Researcher: The target is an ABM domain-containing protein from Actinomycetota: MSKVYLFVAIDVKPGKREAFLEKIKVHGAHIRTEAGCESLEIFNDSQNENQVCVWEVWTNRALWDSHMTNAASAAWQKIAVEYVNGEKITVMNSI

The starting design is an antibody Fv, numbered sequentially along each chain: VH: EVQLVESGGGLVQPGGSLRLSCAASGFTISSDAMNWVRQAPGKGLEWVSWIGPYRGGTYYADSVKGRFTISRDNAKNSLSLQMNSLRDEDTAVYYCARDEVYGYNITIEVWGQGTTVTVSS VL: DIQMTQSPSSVSASVGDRVTITCRASQGISNNLAWYQQKPGKAPKFLIYAFDKLQSGVPSRFSGSGSGTDFTLTISSLQPEDFATYYCLQSYHAPQTFGGGTKVEIK

This is the structural model for those sequences.
């Protein structure tokens, strides 16, 4: 089973990036405790004031799928809808 | 007051189709995850489908996957379940239900009254 | 999928009896367990969330306990209005799954 590498680009509603960062840092800390989360790092886009990016590494696809379907992820969606216009998840291969 | 009201149940032949609707009031349906849960006569509760508020992701029980489609109409503040290729075992009361969030937990808290679907030849 | 094994399937009891109902999960579900009461012809009524937290308006004779995989609903002194079917639900991981139900009947 190969690792899963993700880049998540989050389009945050205008004026809400600072408040959103407070929320996603707490959520990110929780995700780091989940089985299979090997790395999770949160970034501001340096040129787009409305974008937050997340880098994630998961042990395998089954554990990432488990994360995506767990209670904490469902609960996060309720919070995120207030701050986020959309997101794009890019699943990548290592070279 | 938060309320969910299902409609669209009825009698249908095997292989037929039916569309259930669920009208939401007291909250904005796009803000919450929503479920369909069913109960066959004399049987227990069975989760059927889920739709998330944020990314609009959907999940289905294996027993209905490929035949049922959950969707949301935010303008009408309503949830739908399109049921195709119906079978005798799909006979049940169908409940529309909303998730509630408690910290990192979710649960199904708000239920509609149910609408009855009968599939018989 | 997480299987929820609920027992007993039914229990005959008298008013005033202590009734206990158990649910066992096929894997750890942390505290993501809820309990519901359902009377014939009615939607389920939400009783307990996070395994031991009573919903507002639920009488204090209802309590939840357990951990990890083993959970219990207790009715400390059964009342006439408590004759119903009870269900547990895990919400730890999709698909959310119900226990098979426990019918509490008058003896």
């Amino acid at each position: 089973m190969s690792k899963v590498y993700l880049f998540v680009a989050i389009d945050v509603k205008p004026g809400k990036r600072e408040a959103f960062l407070e929320k996603i840092k707490v959520h990110g800390a929780h995700i780091r405790t989940e089985a299979g989360c090997e790395s999770l790092e949160i970034f501001n886009d340096s040129q787009n004031e409305n974008q937050v990016c997340v880098w994630e590494v998961w042990t395998n696809r089954a554990l990432w799928d488990s994360h995506m379907t767990n209670a904490a992820s469902a609960a996060w969606q309720k919070i995120a809808v207030e701050y986020v216009n959309g997101e794009k998840i890019t699943v990548m291969n290592s070279i | 007051e938060v309320q969910l009201v299902e409609s669209g149940g009825g009698l249908v032949q095997p292989g037929g189709s039916l569309r259930l609707s669920c009208a939401a009031s007291g909250f904005t349906i796009s803000s919450d995850a929503m479920n369909w849960v069913r109960q066959a006569p004399g049987k227990g509760l069975e989760w059927v489908s889920w739709i998330g508020p944020y990314r609009g992701g959907t999940y289905y029980a294996d027993s209905v996957k490929g035949r049922f489609t959950i969707s949301r109409d935010n303008a009408k503040n309503s949830l739908s379940l399109q049921m195709n290729s119906l079978r005798d075992e799909d006979t049940a009361v169908y409940y529309c239900a909303r998730d509630e969030v408690y910290g990192y937990n979710i649960t199904i808290e708000v239920w509609g009254q149910g609408t009855t679907v009968t599939v018989s030849s | 999928d997480i299987q929820m094994t609920q027992s007993p399937s039914s229990v005959s009891a008298s008013v005033g009896d202590r009734v206990t109902i158990t649910c066992r999960a096929s894997q750890g579900i942390s505290n993501n367990l809820a309990w519901y009461q359902q009377k014939p012809g009615k939607a389920p009524k939400f009783l307990i969330y996070a395994f031991d937290k009573l919903q507002s308006g639920v009488p204090s004779r209802f309590s939840g306990s357990g951990s990890g995989t083993d959970f219990t609903l207790t009715i400390s002194s059964l009342q006439p209005e408590d004759f119903a079917t009870y269900y547990c639900l895990q919400s730890y991981h999709a698909p959310q799954t119900f226990g098979g139900g426990t019918k509490v009947e008058i003896k």

How does it sit on the target?

Modeller: Every structure and binding outcome here is a prediction from modelling, not a measurement. The Fv covers a mostly helical patch. In CDR-H3, heavy Val101, Tyr104 and Ile106 lie over target His30, Ala72, Ala74, Ala75 and Lys78. Heavy Tyr54 reaches across target Gln77, Ala80, Val84 and Glu87, while salt bridges join heavy Asp32 to target Lys78 and heavy Arg55 to target Glu87. In CDR-L3, light Tyr92, His93 and Ala94 hydrogen-bond along the target stretch from Ser66 to Ala71.

Researcher: Does the heavy p.Tyr104Glu design lose affinity for the target?

Modeller: Yes, it is predicted to lose a great deal against the reference, meaning the best design so far. The tyrosine rests against target His30 and Ala72, with a hydrogen bond between its backbone and that of Ala72. The glutamate design cannot be placed reliably, so I can only infer that trading the ring for a charge is costly in this setting.

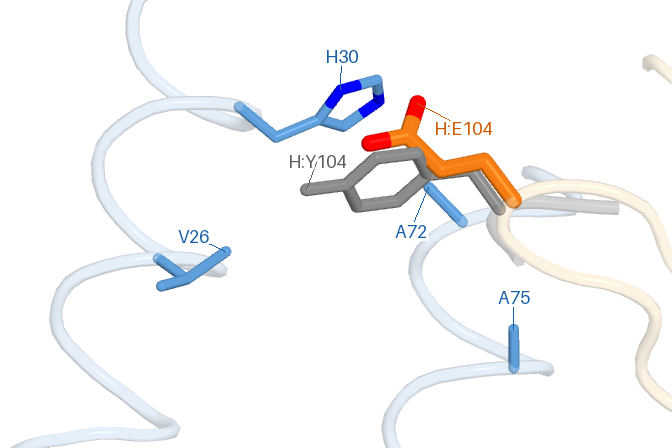
Heavy p.Tyr104Glu is laid onto the earlier pose, with the old side chain gray, the new one orange, and target Val26, His30, Ala72 and Ala75 blue. Here and below, any dashes link polar atoms that lie close in one sampled model; the text goes by what most predictions agree on, which may be fewer bonds.

Researcher: Is light p.His93Lys an improvement or a regression in binding?

Modeller: A large predicted regression. The histidine hydrogen-bonds to target Ser66 and Thr69 and also touches Asn70. With lysine, no dependable binding arrangement emerges. A long, flexible cation probably cannot copy a compact ring that can both donate and accept hydrogen bonds.

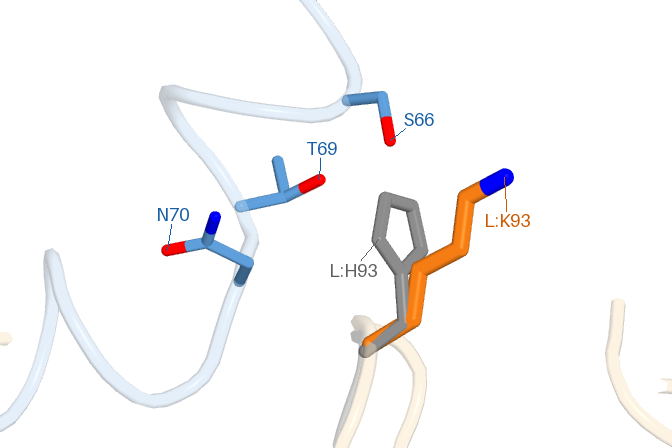
Light p.His93Lys is overlaid on the earlier pose beside target Ser66, Thr69 and Asn70.

Researcher: Is light p.Tyr92Ala likely to gain or lose affinity?

Modeller: It is predicted to lose heavily, and its placement becomes uncertain. The tyrosine bonds to target Ala71 backbone to backbone, which alanine could also do, so that contact doesn't explain the loss. The ring may help hold CDR-L3 in shape.

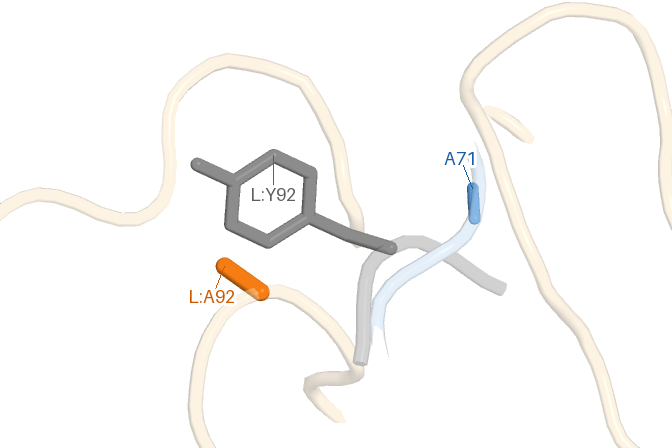
Light p.Tyr92Ala is shown with target Ala71.

Researcher: How does a design with heavy p.Asp32Trp, heavy p.Tyr59Phe and light p.Ala94Leu bind compared with the reference?

Modeller: It is predicted to bind more tightly, and becomes the reference. In CDR-H1, heavy Trp32 gives up the salt bridge to target Lys78 but still lies against it. In CDR-H2, heavy Phe59 keeps touching target Thr69 without the hydroxyl, and light Leu94 retains the backbone hydrogen bond to that threonine. Each mutation makes its site more hydrophobic, which may help, but none can be credited alone.

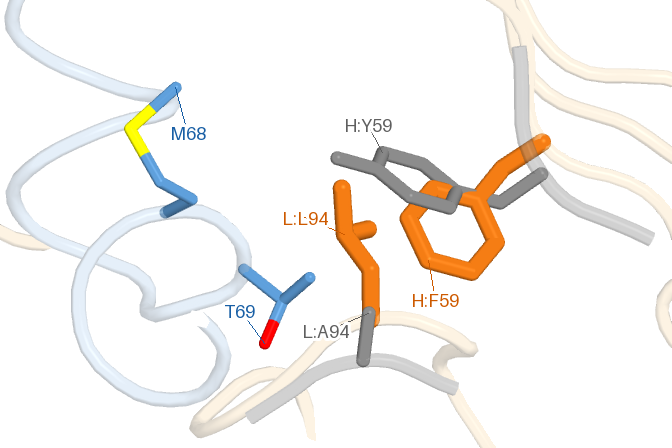
Heavy p.Tyr59Phe and light p.Ala94Leu are shown with target Met68 and Thr69.

Researcher: Does adding heavy p.Ser30Asn, p.Gly52Glu and p.Tyr54Pro cost affinity?

Modeller: Yes, the predicted loss is large, with no trustworthy placement. Heavy Ser30 only grazes target Val81, as heavy Gly52 does target Gln77. Heavy Tyr54, however, makes broad contact and hydrogen-bonds to target Glu87. Proline removes that aromatic side chain and constrains CDR-H2, while glutamate adds bulk and charge nearby. Either could be responsible, and the asparagine's effect isn't separated from theirs.

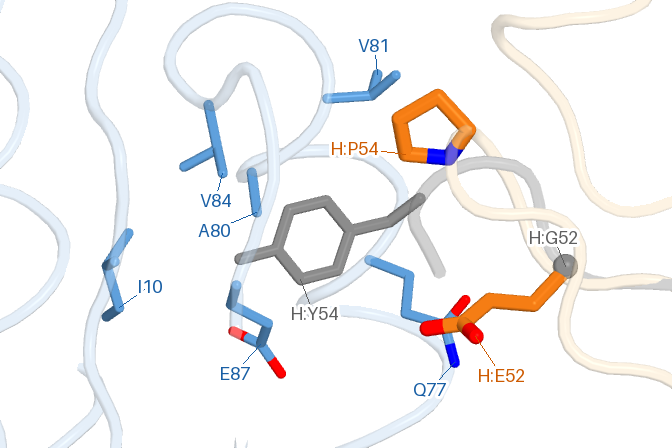
Heavy p.Tyr54Pro and p.Gly52Glu are laid onto the earlier pose near target Gln77, Ala80, Val81, Val84 and Glu87.

Researcher: Is heavy p.Ile106Leu an improvement or a regression?

Modeller: A large regression in modelled binding. The isoleucine sits against target Ala74 and Ala75, and the leucine design finds no convincing fit. Leucine is the same size but branches farther from the backbone, which suggests that shape matters over these small helix residues.

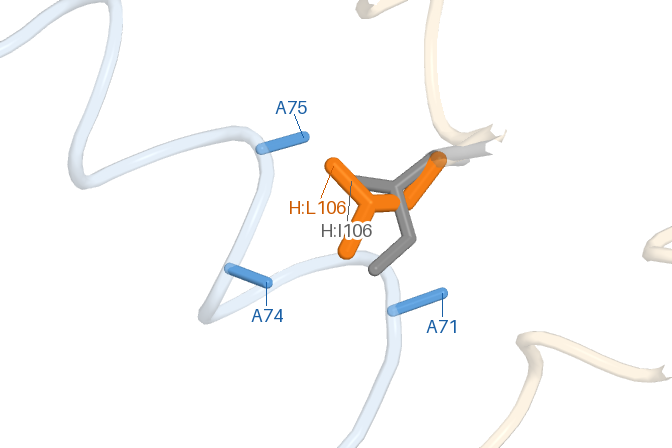
Heavy p.Ile106Leu is shown with target Ala71, Ala74 and Ala75.

Researcher: Assess whether heavy p.Trp32Asp, p.Gly52Leu and p.Tyr54Leu together gain or lose affinity.

Modeller: They are expected to lose a lot. Heavy Asp32 restores the salt bridge to target Lys78, and heavy Leu52 meets target Ala74 and Gln77. Heavy Leu54 keeps target Gln77 and Val84 but loses Ala80 and Glu87. CDR-H3 contacts change too: heavy Asp99 and Glu100 engage target Lys78, heavy Arg98 brings a like charge close to it, and heavy Tyr104 lets go of target Ala72. The new contacts apparently fail to repay the disruption.

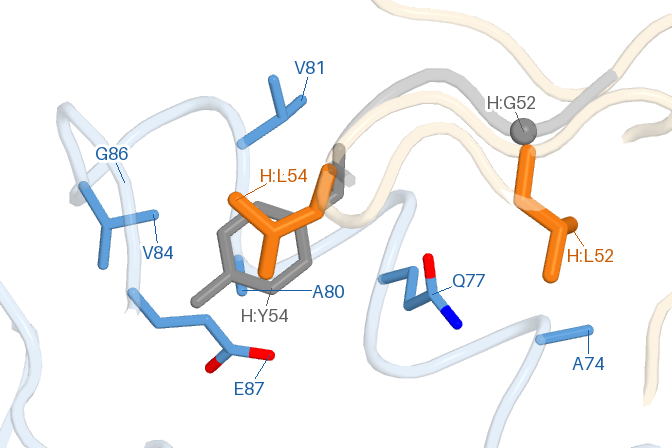
Heavy p.Tyr54Leu and p.Gly52Leu are shown with target Ala74, Gln77, Ala80, Val84 and Glu87.

Researcher: Describe how heavy p.Tyr104Glu binds when made on the current reference.

Modeller: It binds more tightly in the prediction, and becomes the new reference. The glutamate preserves the tyrosine's contacts with target His30 and Ala72, including the backbone hydrogen bond. It also touches and hydrogen-bonds to target His27, a good partner for a carboxylate and a plausible source of the gain. The same mutation fares badly on the starting design, so its value depends on the background of heavy Trp32, heavy Phe59 and light Leu94. The contacts don't show why.

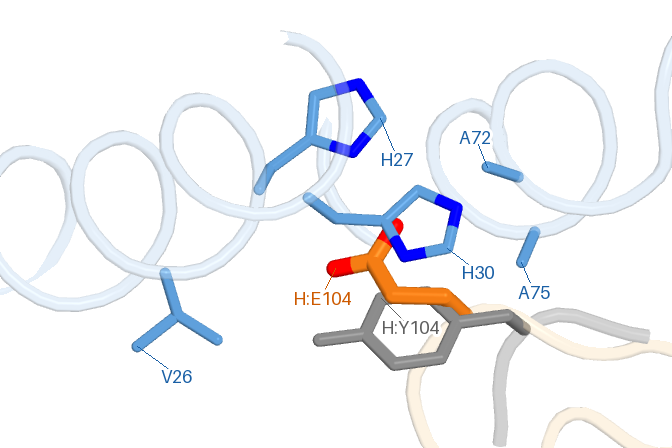
Heavy p.Tyr104Glu is shown with target Val26, His27, His30, Ala72 and Ala75.

Researcher: Does heavy p.Tyr54Leu alone lose affinity?

Modeller: Yes, predicted affinity falls. Tyrosine spans target Gln77, Ala80, Val84 and Glu87, hydrogen-bonding to Gln77 and Glu87, whereas leucine touches only target Val81. Heavy Glu104 also loses its packing against target His27. Leucine seems to lack the reach and polar tip that suit this mixed surface.

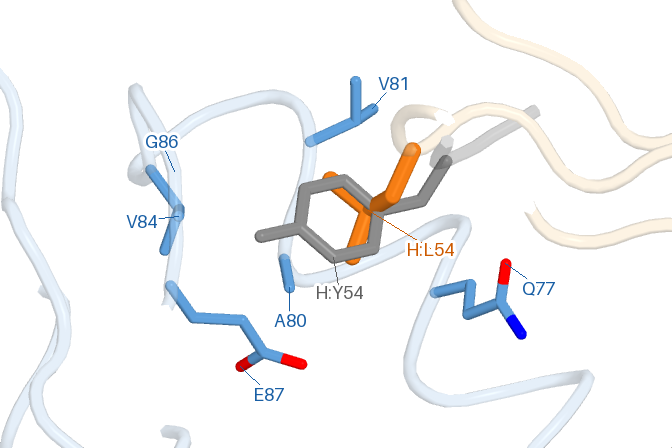
Heavy p.Tyr54Leu is shown with target Gln77, Ala80, Val81, Val84 and Glu87.

Researcher: On this reference, is light p.His93Lys an improvement or a regression?

Modeller: A severe predicted regression. Histidine still supplies hydrogen bonds to target Ser66 and Thr69, and the lysine design again has no reliable placement. The changed background does not rescue this mutation.

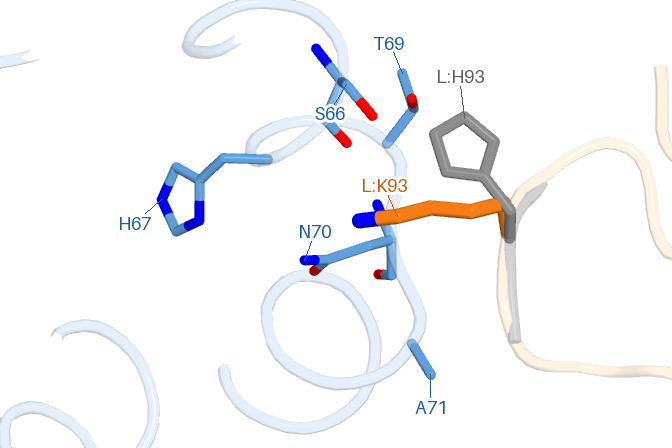
Light p.His93Lys is overlaid on the earlier pose near target Ser66, His67, Thr69, Asn70 and Ala71.

Researcher: Are heavy p.Gly52Leu and p.Tyr54Leu, combined with light p.His93Lys, likely to gain or lose affinity?

Modeller: They are predicted to lose substantially. Light Lys93 makes no lasting target contact, and neighbouring Leu94 loses its backbone bond to target Thr69. Heavy Leu54 holds only target Gln77, and heavy Glu104 parts from target His27. Heavy Leu52 reaches target Ala74 and Gln77, and heavy Arg55 gains a salt bridge to target Glu87, but these seem insufficient against losses on both chains.

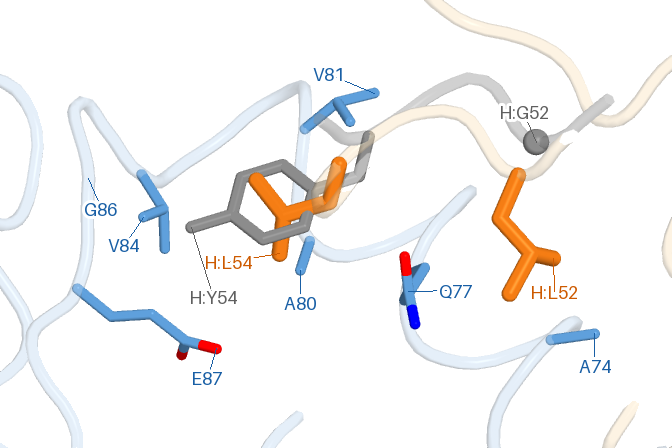
Heavy p.Tyr54Leu and p.Gly52Leu appear beside target Ala74, Gln77, Ala80, Val84 and Glu87.

Researcher: How does a design with heavy p.Gly52Leu, p.Tyr54Leu and p.Phe59Tyr compare with the reference?

Modeller: Its computed binding is much weaker. Heavy Leu52 again meets target Ala74 and Gln77, and heavy Arg55 engages target Gln77 and Glu87. But heavy Leu54 keeps only target Gln77 and Val84, and heavy Tyr59 merely brushes target Met68 and Thr69, where phenylalanine rests against Thr69. Packing is also lost between heavy Pro53 and target Val81, and between heavy Glu104 and target His27. The restored hydroxyl's share of the loss is unknown.

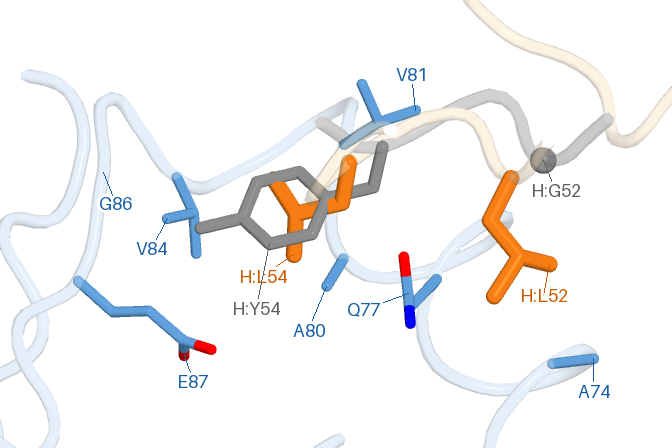
Heavy p.Tyr54Leu and p.Gly52Leu are drawn with target Ala74, Gln77, Val81, Val84 and Glu87.

Researcher: Does heavy p.Trp32Asp by itself lose affinity?

Modeller: No, predicted affinity is about the same, and the reference keeps tryptophan. Aspartate replaces the ring's contact with target Lys78 by a salt bridge. Lysine offers both a hydrocarbon stem and a charged tip, and engaging either appears to serve similarly here.

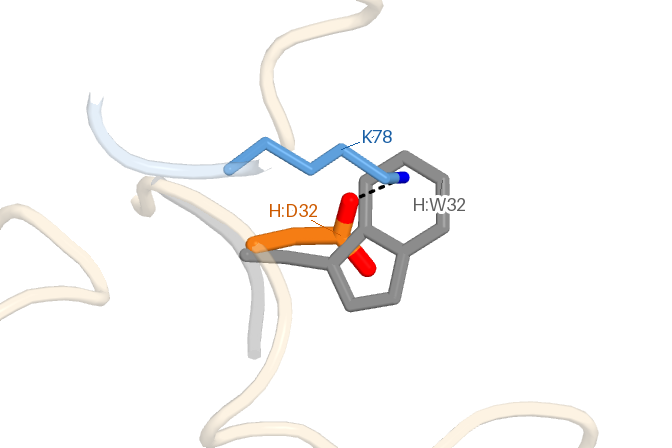
Heavy p.Trp32Asp is shown with target Lys78.

Researcher: Is heavy p.Gly52Leu by itself an improvement or a regression?

Modeller: A predicted regression. Where glycine just skims target Gln77, leucine lies against both Ala74 and Gln77. Heavy Arg55 gains bonds to target Gln77 and Glu87, and heavy Ile106 reaches target Ala71, but heavy Phe59 leaves target Thr69. The contacts don't readily explain the decline; the added bulk may strain CDR-H2 or shift the Fv.

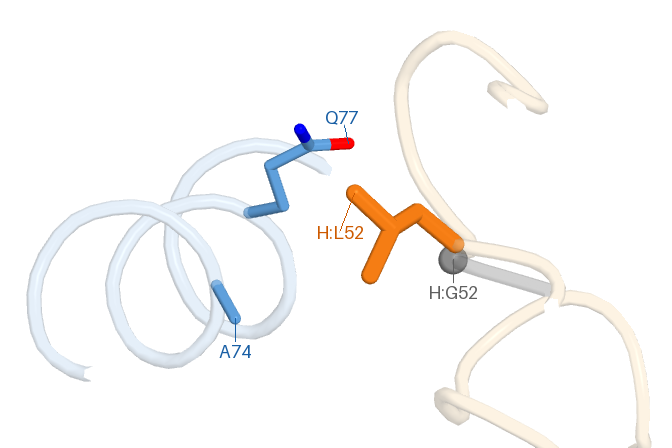
Heavy p.Gly52Leu is shown with target Ala74 and Gln77.

Researcher: Is heavy p.Trp50Asn likely to gain or lose affinity?

Modeller: It is expected to lose markedly. This CDR-H2 tryptophan leans on target Ala74, and the asparagine design cannot be positioned with confidence. A small polar side chain probably leaves that methyl group poorly covered, and may support the surrounding loops less well.

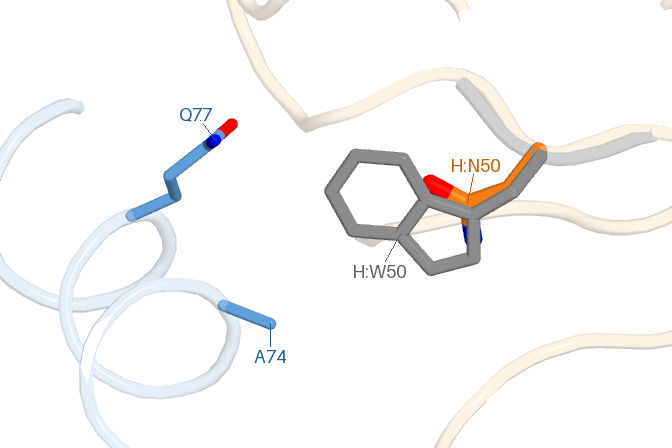
Heavy p.Trp50Asn is laid onto the earlier pose beside target Ala74 and Gln77.

Researcher: Which design is best overall?

Modeller: The one carrying heavy p.Asp32Trp, p.Tyr59Phe and p.Tyr104Glu with light p.Ala94Leu. It is predicted to bind far better than the start, with a confidently modelled interface. Its sequence is: VH: EVQLVESGGGLVQPGGSLRLSCAASGFTISSWAMNWVRQAPGKGLEWVSWIGPYRGGTFYADSVKGRFTISRDNAKNSLSLQMNSLRDEDTAVYYCARDEVYGENITIEVWGQGTTVTVSS VL: DIQMTQSPSSVSASVGDRVTITCRASQGISNNLAWYQQKPGKAPKFLIYAFDKLQSGVPSRFSGSGSGTDFTLTISSLQPEDFATYYCLQSYHLPQTFGGGTKVEIK

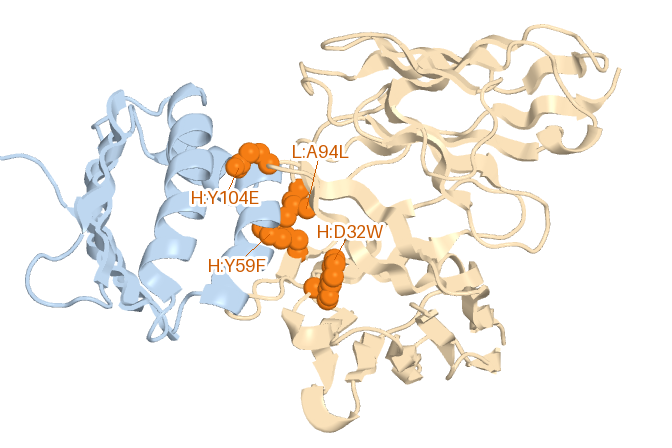
The whole final complex shows the target in pale blue and the binder in pale orange, with side chains that differ from the start as orange spheres.

Researcher: What does this target want from a binder?

Modeller: The predictions favor well-fitted hydrophobic cover for its helical alanines, with heavy Trp50 on target Ala74 and heavy Ile106 on target Ala74 and Ala75. Around that centre they favor specific hydrogen-bonding side chains: heavy Tyr54 reaching target Glu87, light His93 at target Ser66 and Thr69, and heavy Glu104 at target His27. That glutamate helps only in the later background, which includes heavy Phe59 and light Leu94 beside target Thr69. There, heavy position 32 can meet target Lys78 with either tryptophan or aspartate.

They argue against leucine at heavy 52, 54 or 106, asparagine at heavy 50, lysine at light 93, and trimming light Tyr92 to alanine. They favor leaving heavy Gly52 small, even though leucine there touches more of the target.